Our starting design is a nanobody of 113 residues, and its target is an acyl dehydratase from Sulfobacillus.

Here is the target: MFDRNFESFNVGDTYISSSRTIRPEDIDIFAEWSGDHYPLHTDETYAKSTRYGERILHGLGTLSISFGLIPLKAPEVIALYGLDHVRFLRPVTIGMAIHVRLVCTNLRHHEQGGIVQVHMTTEDHDGNPLMSAEITMLMRRQS

And here is the nanobody: QVQLQESGGGLVQAGGSLRLSCAASGNTVNLYSYGWYRQAPGKEREFVAAILIGDITVYADSVKGRFTISRDNAKNTVYLQMNSLKPEDTAVYYCASRVWRYWGQGTQVTVSS

This is the structural model for those sequences.
């Protein structure tokens, strides 16, 4: 999706990623890296006592992995400009295969490039929505 | 298994209005987004409108201000209200869901000058 210049985008353009299966190590790495050791993610005994019944991936971990499923290409991407309306809709559990679906929702000029806005939905294999967000990217304009 | 069925197409004079419907059936519990695309003879299928999670609506520039997408979740139905129709709007209109795994059969819209 973000592997081309600003002028190549049209509102309504779509991208569907490959799938990635969530491993126990994904949770453990995110907890160590981020410092978020909340026991719902890191303590099997505590998590079993909750309504979730097992350890779940951090919401921000799902966002991070989801973004990592989107192709980015240097030097076309200048910056991640913003995130809006981020919603965590369902728990993400170990063994779940996830992928993203994107729709380009808005395009506008910016002093330093072009703004490309997309709506992202992260789904499991069966199409259950796990999270959604609006991503705003600052993209290179053709010189 | 999801089935999408469009209805409401037909012949209309330029400047007129038409309302398309798309009814979803089957395993619809996870259908949270819908889109409309159209294809005129000899042309590529083009984006018209979408309604996405959070009730975010998106329109192609060619229809903005004239077309309105809406949905009725209780009926698993999405609508496309088409106003100020032009001969250039003549096409087969397709409903889609789950960006865009599921597609309907299409409904013909013909706008006479």
């Amino acid at each position: 999706m973000f592997d081309r210049n600003f002028e190549s985008f049209n509102v309504g353009d779509t991208y569907i990623s490959s799938s990635r299966t969530i491993r126990p190590e994904d949770i453990d790495i995110f907890a160590e890296w981020s410092g978020d050791h909340y026991p719902l993610h890191t303590d099997e005994t505590y998590a079993k006592s909750t309504r979730y019944g097992e350890r779940i991936l951090h919401g921000l971990g799902t966002l991070s992995i989801s973004f990592g499923l989107i192709p980015l290409k240097a030097p076309e991407v200048i910056a991640l400009y913003g995130l809006d309306h981020v919603r965590f809709l369902r728990p993400v559990t170990i063994g779940m295969a996830i992928h993203v679906r994107l729709v380009c929702t808005n395009l506008r000029h910016h002093e330093q490039g072009g703004i490309v806005q997309v709506h992202m939905t992260t789904e499991d294999h069966d199409g259950n929505p796990l999270m959604s967000a609006e991503i705003t990217m600052l993209m290179r304009r053709q010189s | 298994q999801v089935q999408l069925q469009e209805s409401g197409g037909g012949l209309v004079q330029a400047g007129g209005s038409l309302r398309l419907s798309c009814a979803a059936s089957g395993n619809t519990v996870n259908l949270y987004s819908y889109g409309w695309y159209r294809q005129a003879p000899g042309k590529e299928r083009e984006f018209v409108a979408a309604i996405l999670i959070g009730d975010i609506t998106v329109y192609a520039d060619s229809v903005k201000g004239r077309f309105t997408i809406s949905r009725d979740n209780a009926k698993n139905t999405v609508y496309l209200q088409m106003n100020s129709l032009k001969p250039e709007d003549t096409a087969v209109y397709y409903c889609a869901s789950r960006v865009w795994r599921y597609w309907g059969q299409g409904t013909q819209v013909t706008v006479s000058s």

Every structure and outcome you will meet comes from prediction, with nothing measured at the bench. Residues are numbered sequentially along each chain, not by an antibody scheme.

The nanobody sits across several target strands and their neighboring loops. In CDR1, Asn30 touches target Gly127 and hydrogen-bonds to Asn128, while Tyr32 lies against target Thr121 and Pro129 and hydrogen-bonds to Glu123. Framework Phe47 covers target Val11 and Gly12.

In CDR2, Leu52 rests on target Val103 and His119, Ile56 on Glu134, and Val58 on Thr105. The binder's Ile53 meets target Leu89, Pro129 and Ser132 and makes a backbone hydrogen bond to His119. In CDR3, Arg98 forms a salt bridge with target Glu123, and Val99 touches target Thr14, Arg101 and Val103. Both make backbone hydrogen bonds to that target arginine.

Each variant mutates the reference, meaning the best binder so far.

## Position 30 in CDR1

For Asn30Lys, predicted binding to the target is steady. The asparagine's hydrogen bond to target Asn128 gives way to one from lysine to the backbone of Asp126, and contact with Gly127 remains. One polar contact seems to substitute for another. We keep the starting design as the reference.

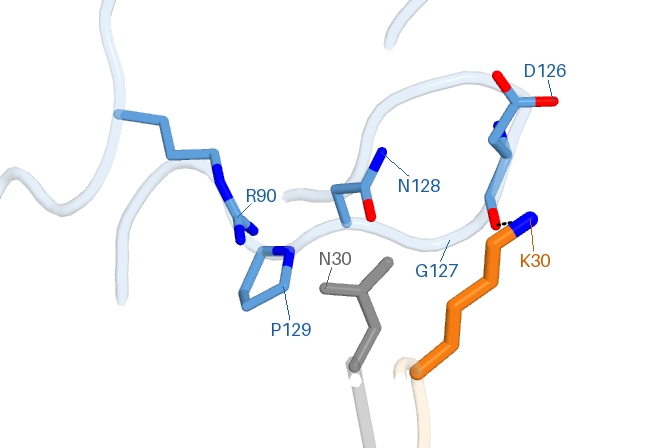
Asn30Lys near target Asp126, Gly127 and Asn128, with the old side chain in gray, the new one in orange and target residues in blue. In every panel, a dashed line is a polar contact in that particular model; the text counts only contacts that most of the models share.

## Positions 52 and 98

The short version for Leu52Phe/Arg98Lys: worse predicted binding. An aromatic ring replaces the leucine on target Val103 and His119, and lysine replaces the arginine paired with Glu123. The prediction cannot place this variant reliably, so we have no new contacts to read and cannot divide the blame.

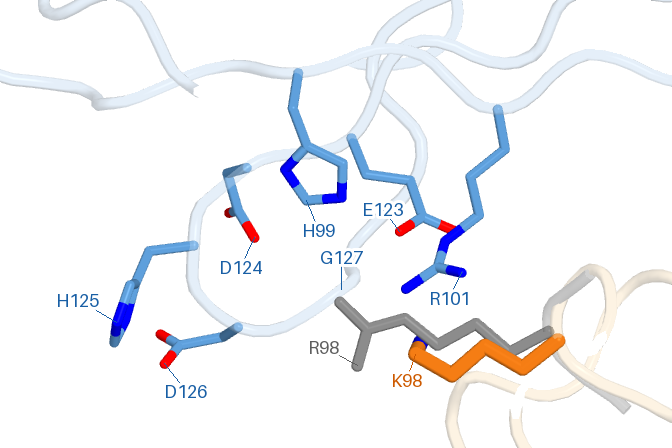
Arg98Lys near target Arg101 and Glu123.

## Positions 31 and 32

The Leu31Gln/Tyr32Thr variant is predicted to engage the target more strongly than the reference does. Leu31 has no consistent contact, and glutamine only grazes target Leu89 and Pro129. Threonine gives up the tyrosine's contacts with target Thr121, Glu123 and Pro129, and binder Asn30 leaves Gly127 and Asn128.

Those changes do not explain the gain, and we cannot credit either mutation alone. The pair becomes our reference. In it, binder Arg98 also touches target Gly127 and hydrogen-bonds to the backbone of His125.

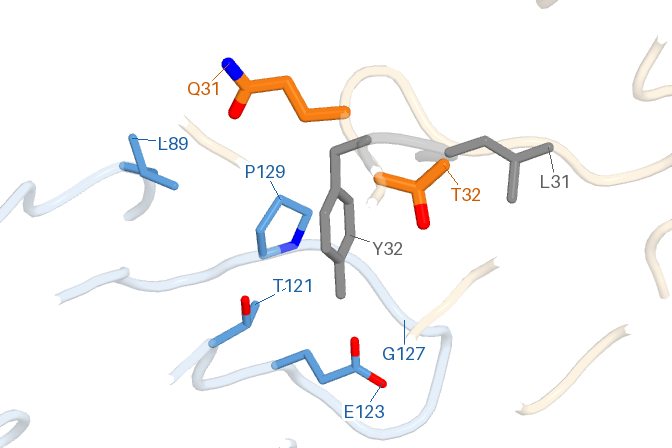
Leu31Gln/Tyr32Thr near target Leu89, Thr121, Glu123 and Pro129.

## Phenylalanine at 52, aspartate at 98

Leu52Phe/Arg98Asp is expected to leave the binder far less able to bind. Phenylalanine keeps target Val103 and His119 and adds Thr105, but neighboring binder Ile53 loses its backbone hydrogen bond to His119. Aspartate gives up the salt bridge and hardly reaches target Arg101 or Glu123. A negative charge near that glutamate may be unwelcome, though the ring could be responsible too.

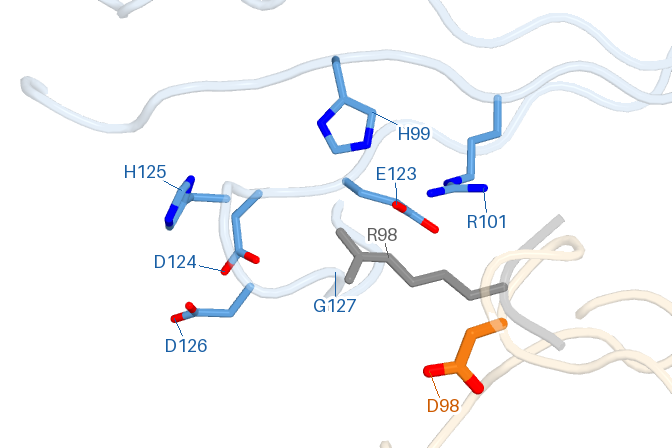
Arg98Asp near target Arg101, Glu123 and His125.

## Position 59 in CDR2

For Tyr59Met, computed binding is about the same. Tyrosine and methionine both just brush target Val11, so the aromatic ring probably contributes little here. The reference keeps its tyrosine.

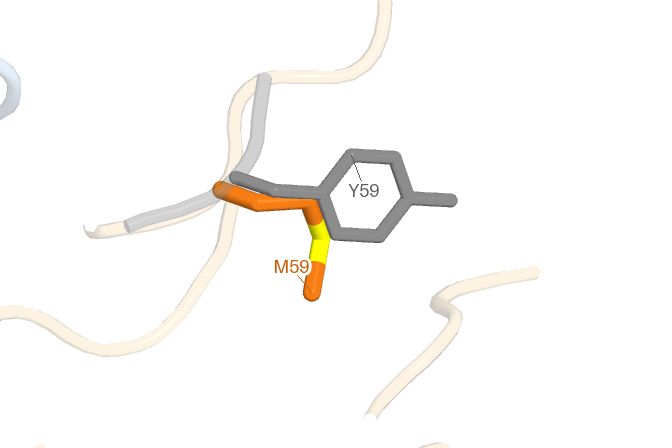
Tyr59Met, with no target residue close enough to be drawn.

## Positions 29 and 99

The short version for Val29Thr/Val99Tyr: much worse binding is expected. Binder Val29 only skims the target loop from Asp126 to Asn128, whereas Val99 sits against target Thr14, Arg101 and Val103. No dependable placement emerges for the variant. Crowding by tyrosine is plausible, but the two mutations are not separated.

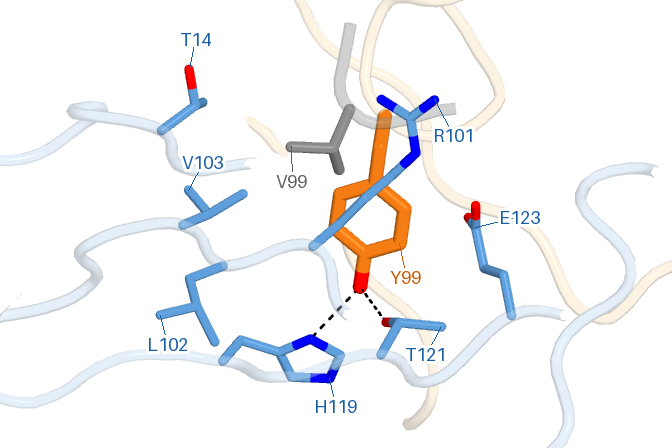
Val99Tyr near target Thr14, Arg101 and Val103.

## Position 101 in CDR3

The Arg101Lys variant is modelled as engaging the target about as strongly as the reference. Watch the numbering, because both chains have an Arg101. The binder's makes only glancing contact with the target's, and lysine does the same. With the charge preserved and little contact at stake, a tie makes sense, and the arginine stays.

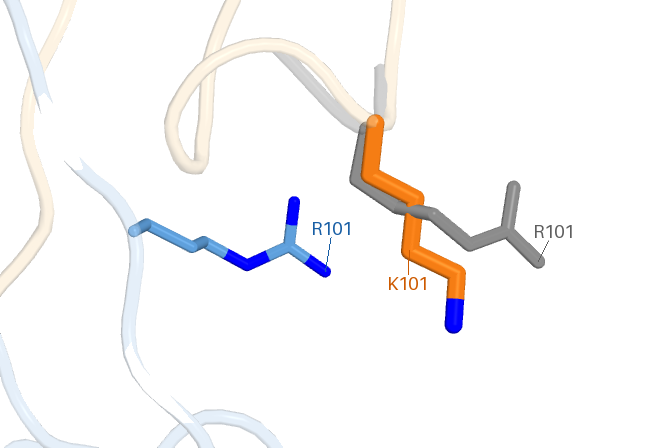
The binder's Arg101Lys beside the target's Arg101.

## Positions 98 and 99

Arg98Thr/Val99Tyr is predicted to leave the binder far less able to bind. Threonine cannot form the arginine's salt bridge to target Glu123, and tyrosine brings a large ring to the valine's place by Val103. The model finds no convincing arrangement. Both variants containing Tyr99 fare badly, which casts suspicion on it without isolating it.

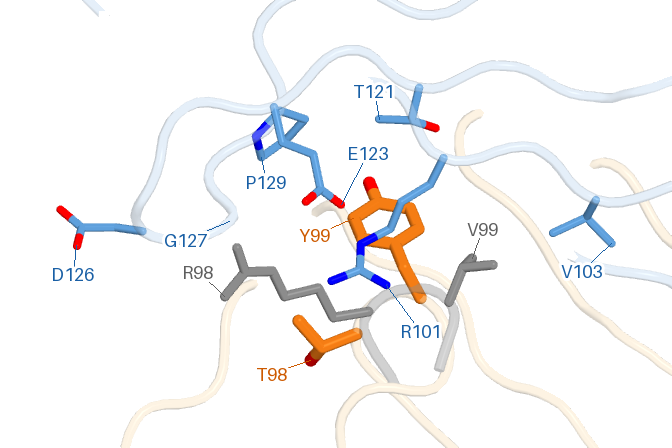
Arg98Thr/Val99Tyr near target Arg101, Val103 and Glu123.

## Isoleucine at 58

For Val58Ile, predicted binding is lower. Both side chains rest on target Thr105, but isoleucine is larger by one carbon. Elsewhere, binder Ile53 loses target Ser132 and binder Val29 gains Gly127. Perhaps the added bulk nudges the nanobody out of its seat.

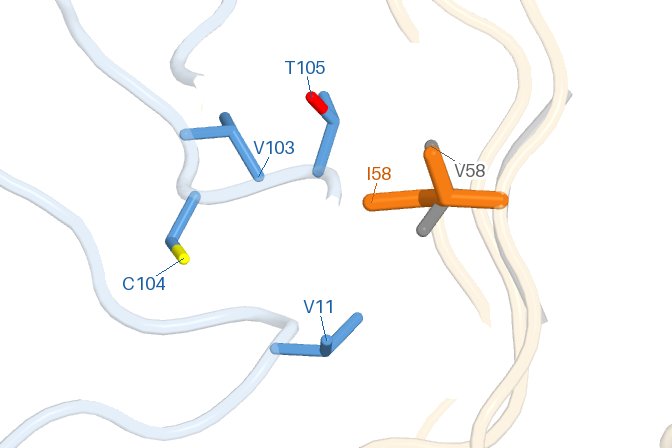
Val58Ile near target Val11 and Thr105.

## Valine at 52

The short version for Leu52Val: binding is predicted to be weaker. The shorter valine still touches target His119 but no longer reaches Val103. Backbone hydrogen bonds also disappear, from binder Ile53 to target His119 and from binder Arg98 to target Arg101, despite some new contacts elsewhere. Leucine's reach seems to help hold the binder against these strands.

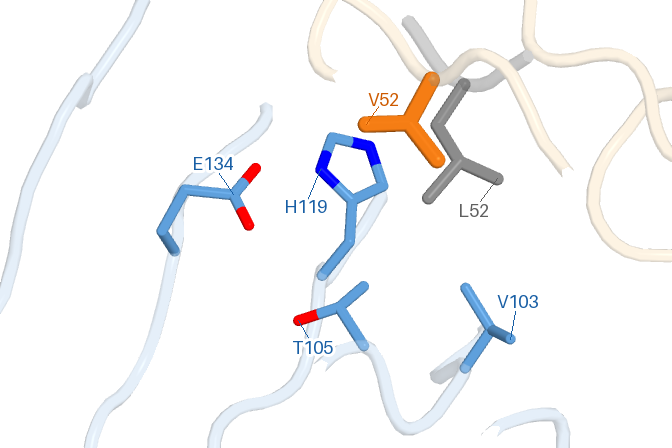
Leu52Val near target Val103 and His119.

## Tyrosine at 58

The Val58Tyr variant is expected to engage the target far less strongly than the reference. Where valine sits against target Thr105, we now have a bulky ring, and the complex cannot be modelled with confidence. Taken with isoleucine, this suggests that room here is limited.

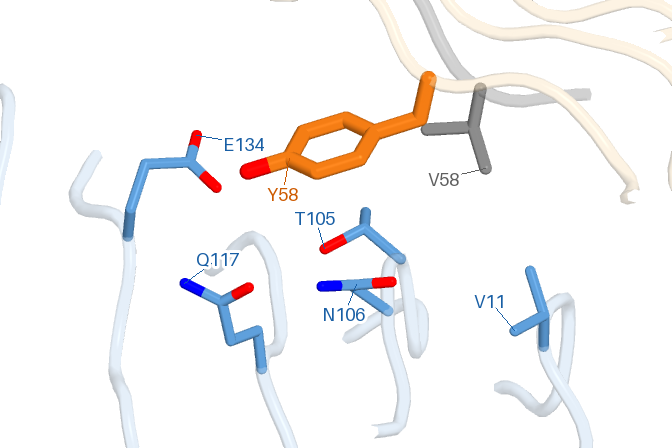
Val58Tyr near target Thr105 and Asn106.

## Lysine at 98

Arg98Lys, now on its own, is predicted to leave the binder less able to bind. The backbone hydrogen bond to target Arg101 survives, but the salt bridge to Glu123, the bond to the His125 backbone and the packing all go. Positive charge alone appears insufficient: lysine keeps a long side chain without the contacts of arginine's broad guanidinium group.

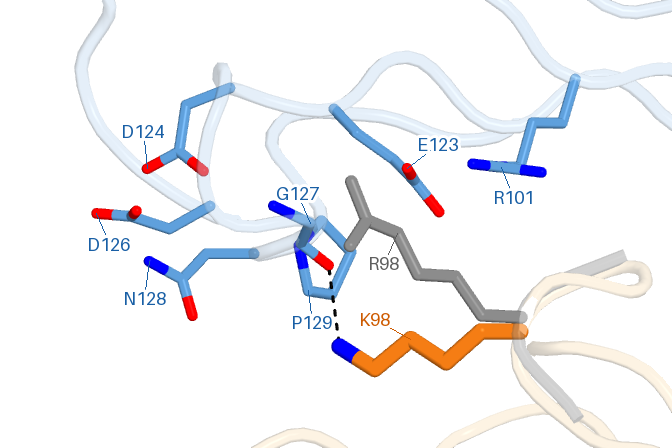
Arg98Lys near target Arg101, Glu123 and Gly127.

## Threonine at 99

For Val99Thr, computed binding is lower. Threonine has nearly valine's shape, with a hydroxyl replacing a methyl. It holds on to target Arg101, backbone hydrogen bond included, but loses Thr14 and Val103, and binder Arg98 comes away from that target arginine. The spot beside target Val103 seems to prefer a nonpolar partner.

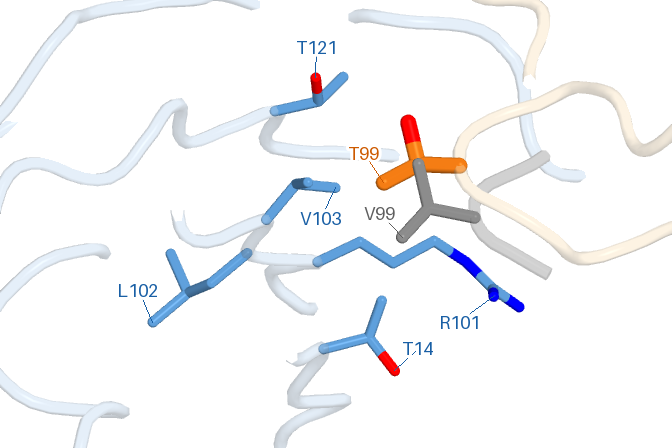
Val99Thr near target Thr14, Arg101 and Val103.

## Glutamine at 99

The short version for Val99Gln: much weaker predicted binding. Glutamine keeps the backbone bond to target Arg101 but trades Thr14 and Val103 for Thr121 and Glu123. Binder Arg98 again leaves target Arg101, and binder Arg101 gains a salt bridge to target Glu123. The new contacts apparently cannot replace a compact hydrophobic fit.

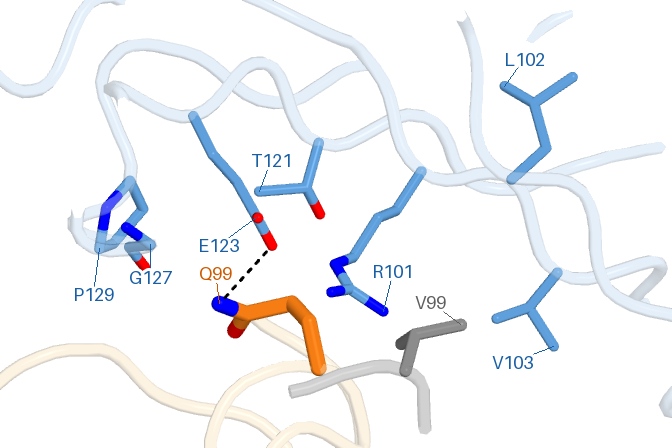
Val99Gln near target Arg101, Val103, Thr121 and Glu123.

## Positions 30 and 52

The Asn30Ser/Leu52Ile variant is predicted to engage the target far less strongly than the reference, and no trustworthy complex is obtained. Binder Asn30 has no lasting contact in the reference, so suspicion falls on position 52, against target Val103 and His119. Isoleucine branches closer to the backbone than leucine and may fit poorly, though we cannot clear the serine.

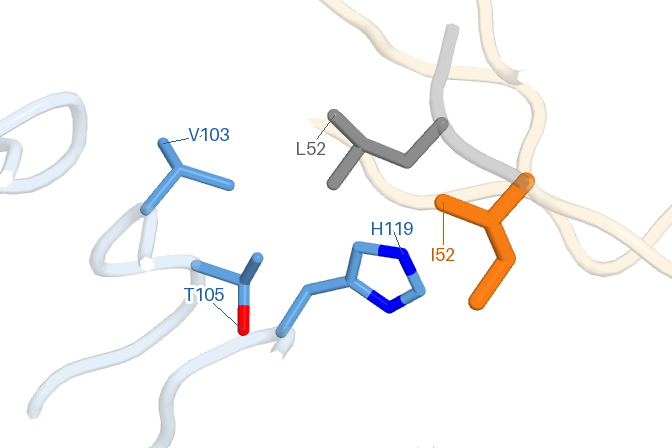
Leu52Ile near target Val103, Thr105 and His119.

## Glycine at 98

Arg98Gly is expected to leave the binder better able to bind. Glycine gives up the arginine's salt bridge and hydrogen bonds, retaining only faint contact with target Arg101 and Glu123. Binder Val99 loses target Thr14, while the binder's own Arg101 takes over the salt bridge to Glu123.

Removing the side chain may ease crowding and charge repulsion beside target Arg101, or let CDR3 bend differently. Lysine would offer neither relief. The new bridge cannot be the whole story, since it also appears with Val99Gln. We carry Gly98 into the reference.

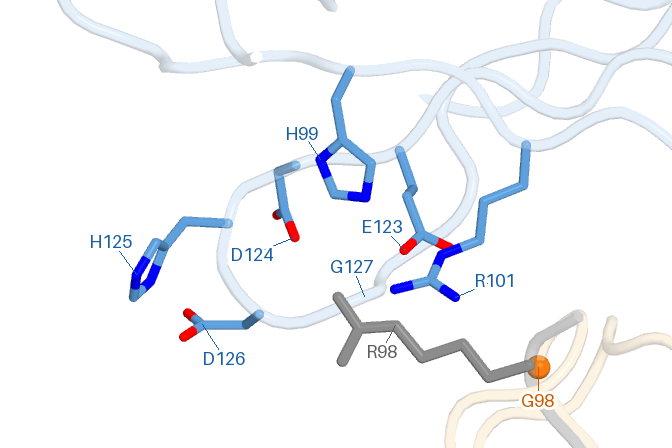
Arg98Gly near target Arg101, Glu123 and His125.

## Glycine at 52

For Leu52Gly, predicted binding is far lower. Glycine has no side chain to lay against target Val103 and His119, and the binder's position becomes uncertain. As with valine, we can infer that taking away leucine's hydrophobic surface is costly.

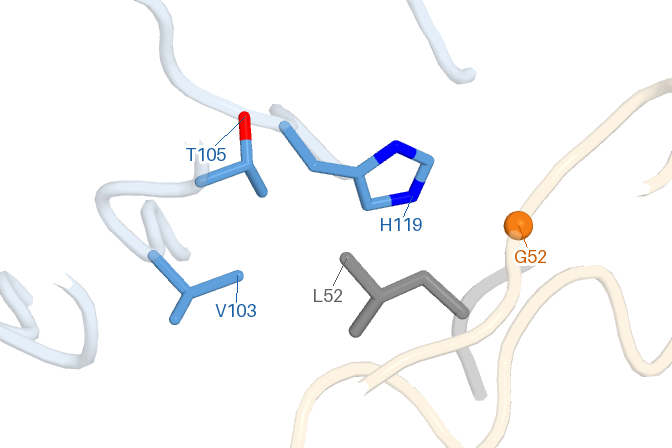
Leu52Gly near target Val103 and His119.

## Alanine at 58

The short version for Val58Ala: better binding is expected. Alanine keeps the contact with target Thr105, and binder Ile56 now also reaches target His119. A smaller side chain may let CDR2 settle closer, which fits the losses with isoleucine and tyrosine. This variant becomes the reference.

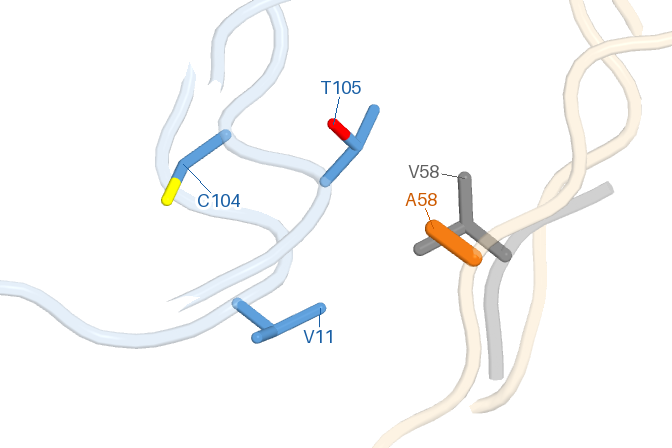
Val58Ala near target Val11, Cys104 and Thr105.

## What this target asks of a binder

The best design overall carries Leu31Gln/Tyr32Thr/Val58Ala/Arg98Gly. It is predicted to bind far better than the start, with a confidently modelled interface.

Here is its sequence: QVQLQESGGGLVQAGGSLRLSCAASGNTVNQTSYGWYRQAPGKEREFVAAILIGDITAYADSVKGRFTISRDNAKNTVYLQMNSLKPEDTAVYYCASGVWRYWGQGTQVTVSS

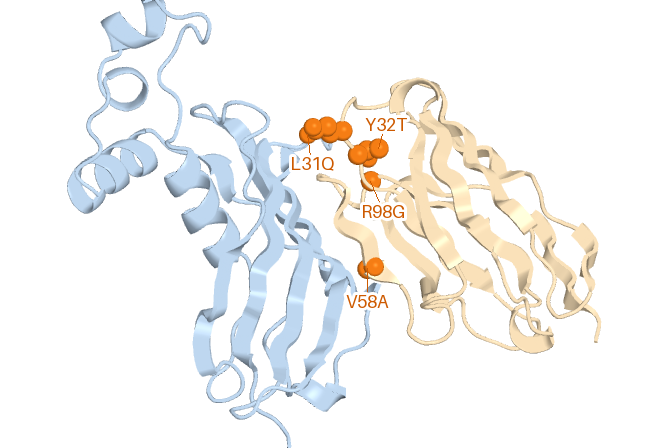
The whole final complex, with the target in pale blue, the binder in pale orange and side chains that differ from the start as orange spheres.

The predictions favor a closely fitted hydrophobic core on the target's strands. They call for leucine at binder position 52, against target Val103 and His119, and compact, nonpolar valine at 99, against target Val103 and Arg101. At binder position 58, facing target Thr105, smaller is better among the residues tried, with alanine ahead.

Around that core, binder Phe47 covers target Val11 and Gly12, Ile53 meets Leu89, Pro129 and Ser132, and Ile56 meets His85, His119 and Glu134. Binder Ile53 and Val99 add backbone hydrogen bonds, and Trp100 hydrogen-bonds to target Thr14. Phe47, Ile53, Ile56 and Trp100 are never mutated, so their preferences remain untested.

The predictions also favor glycine at binder position 98, with binder Arg101 supplying the positive charge for target Glu123, and they favor Gln31 and Thr32 as a pair in CDR1. They argue against shortening Leu52, enlarging position 58, making position 99 polar or putting lysine at 98. And they advise against judging a side chain by its contacts alone, since Tyr32 and Arg98 both look well connected, yet designs without them come out ahead.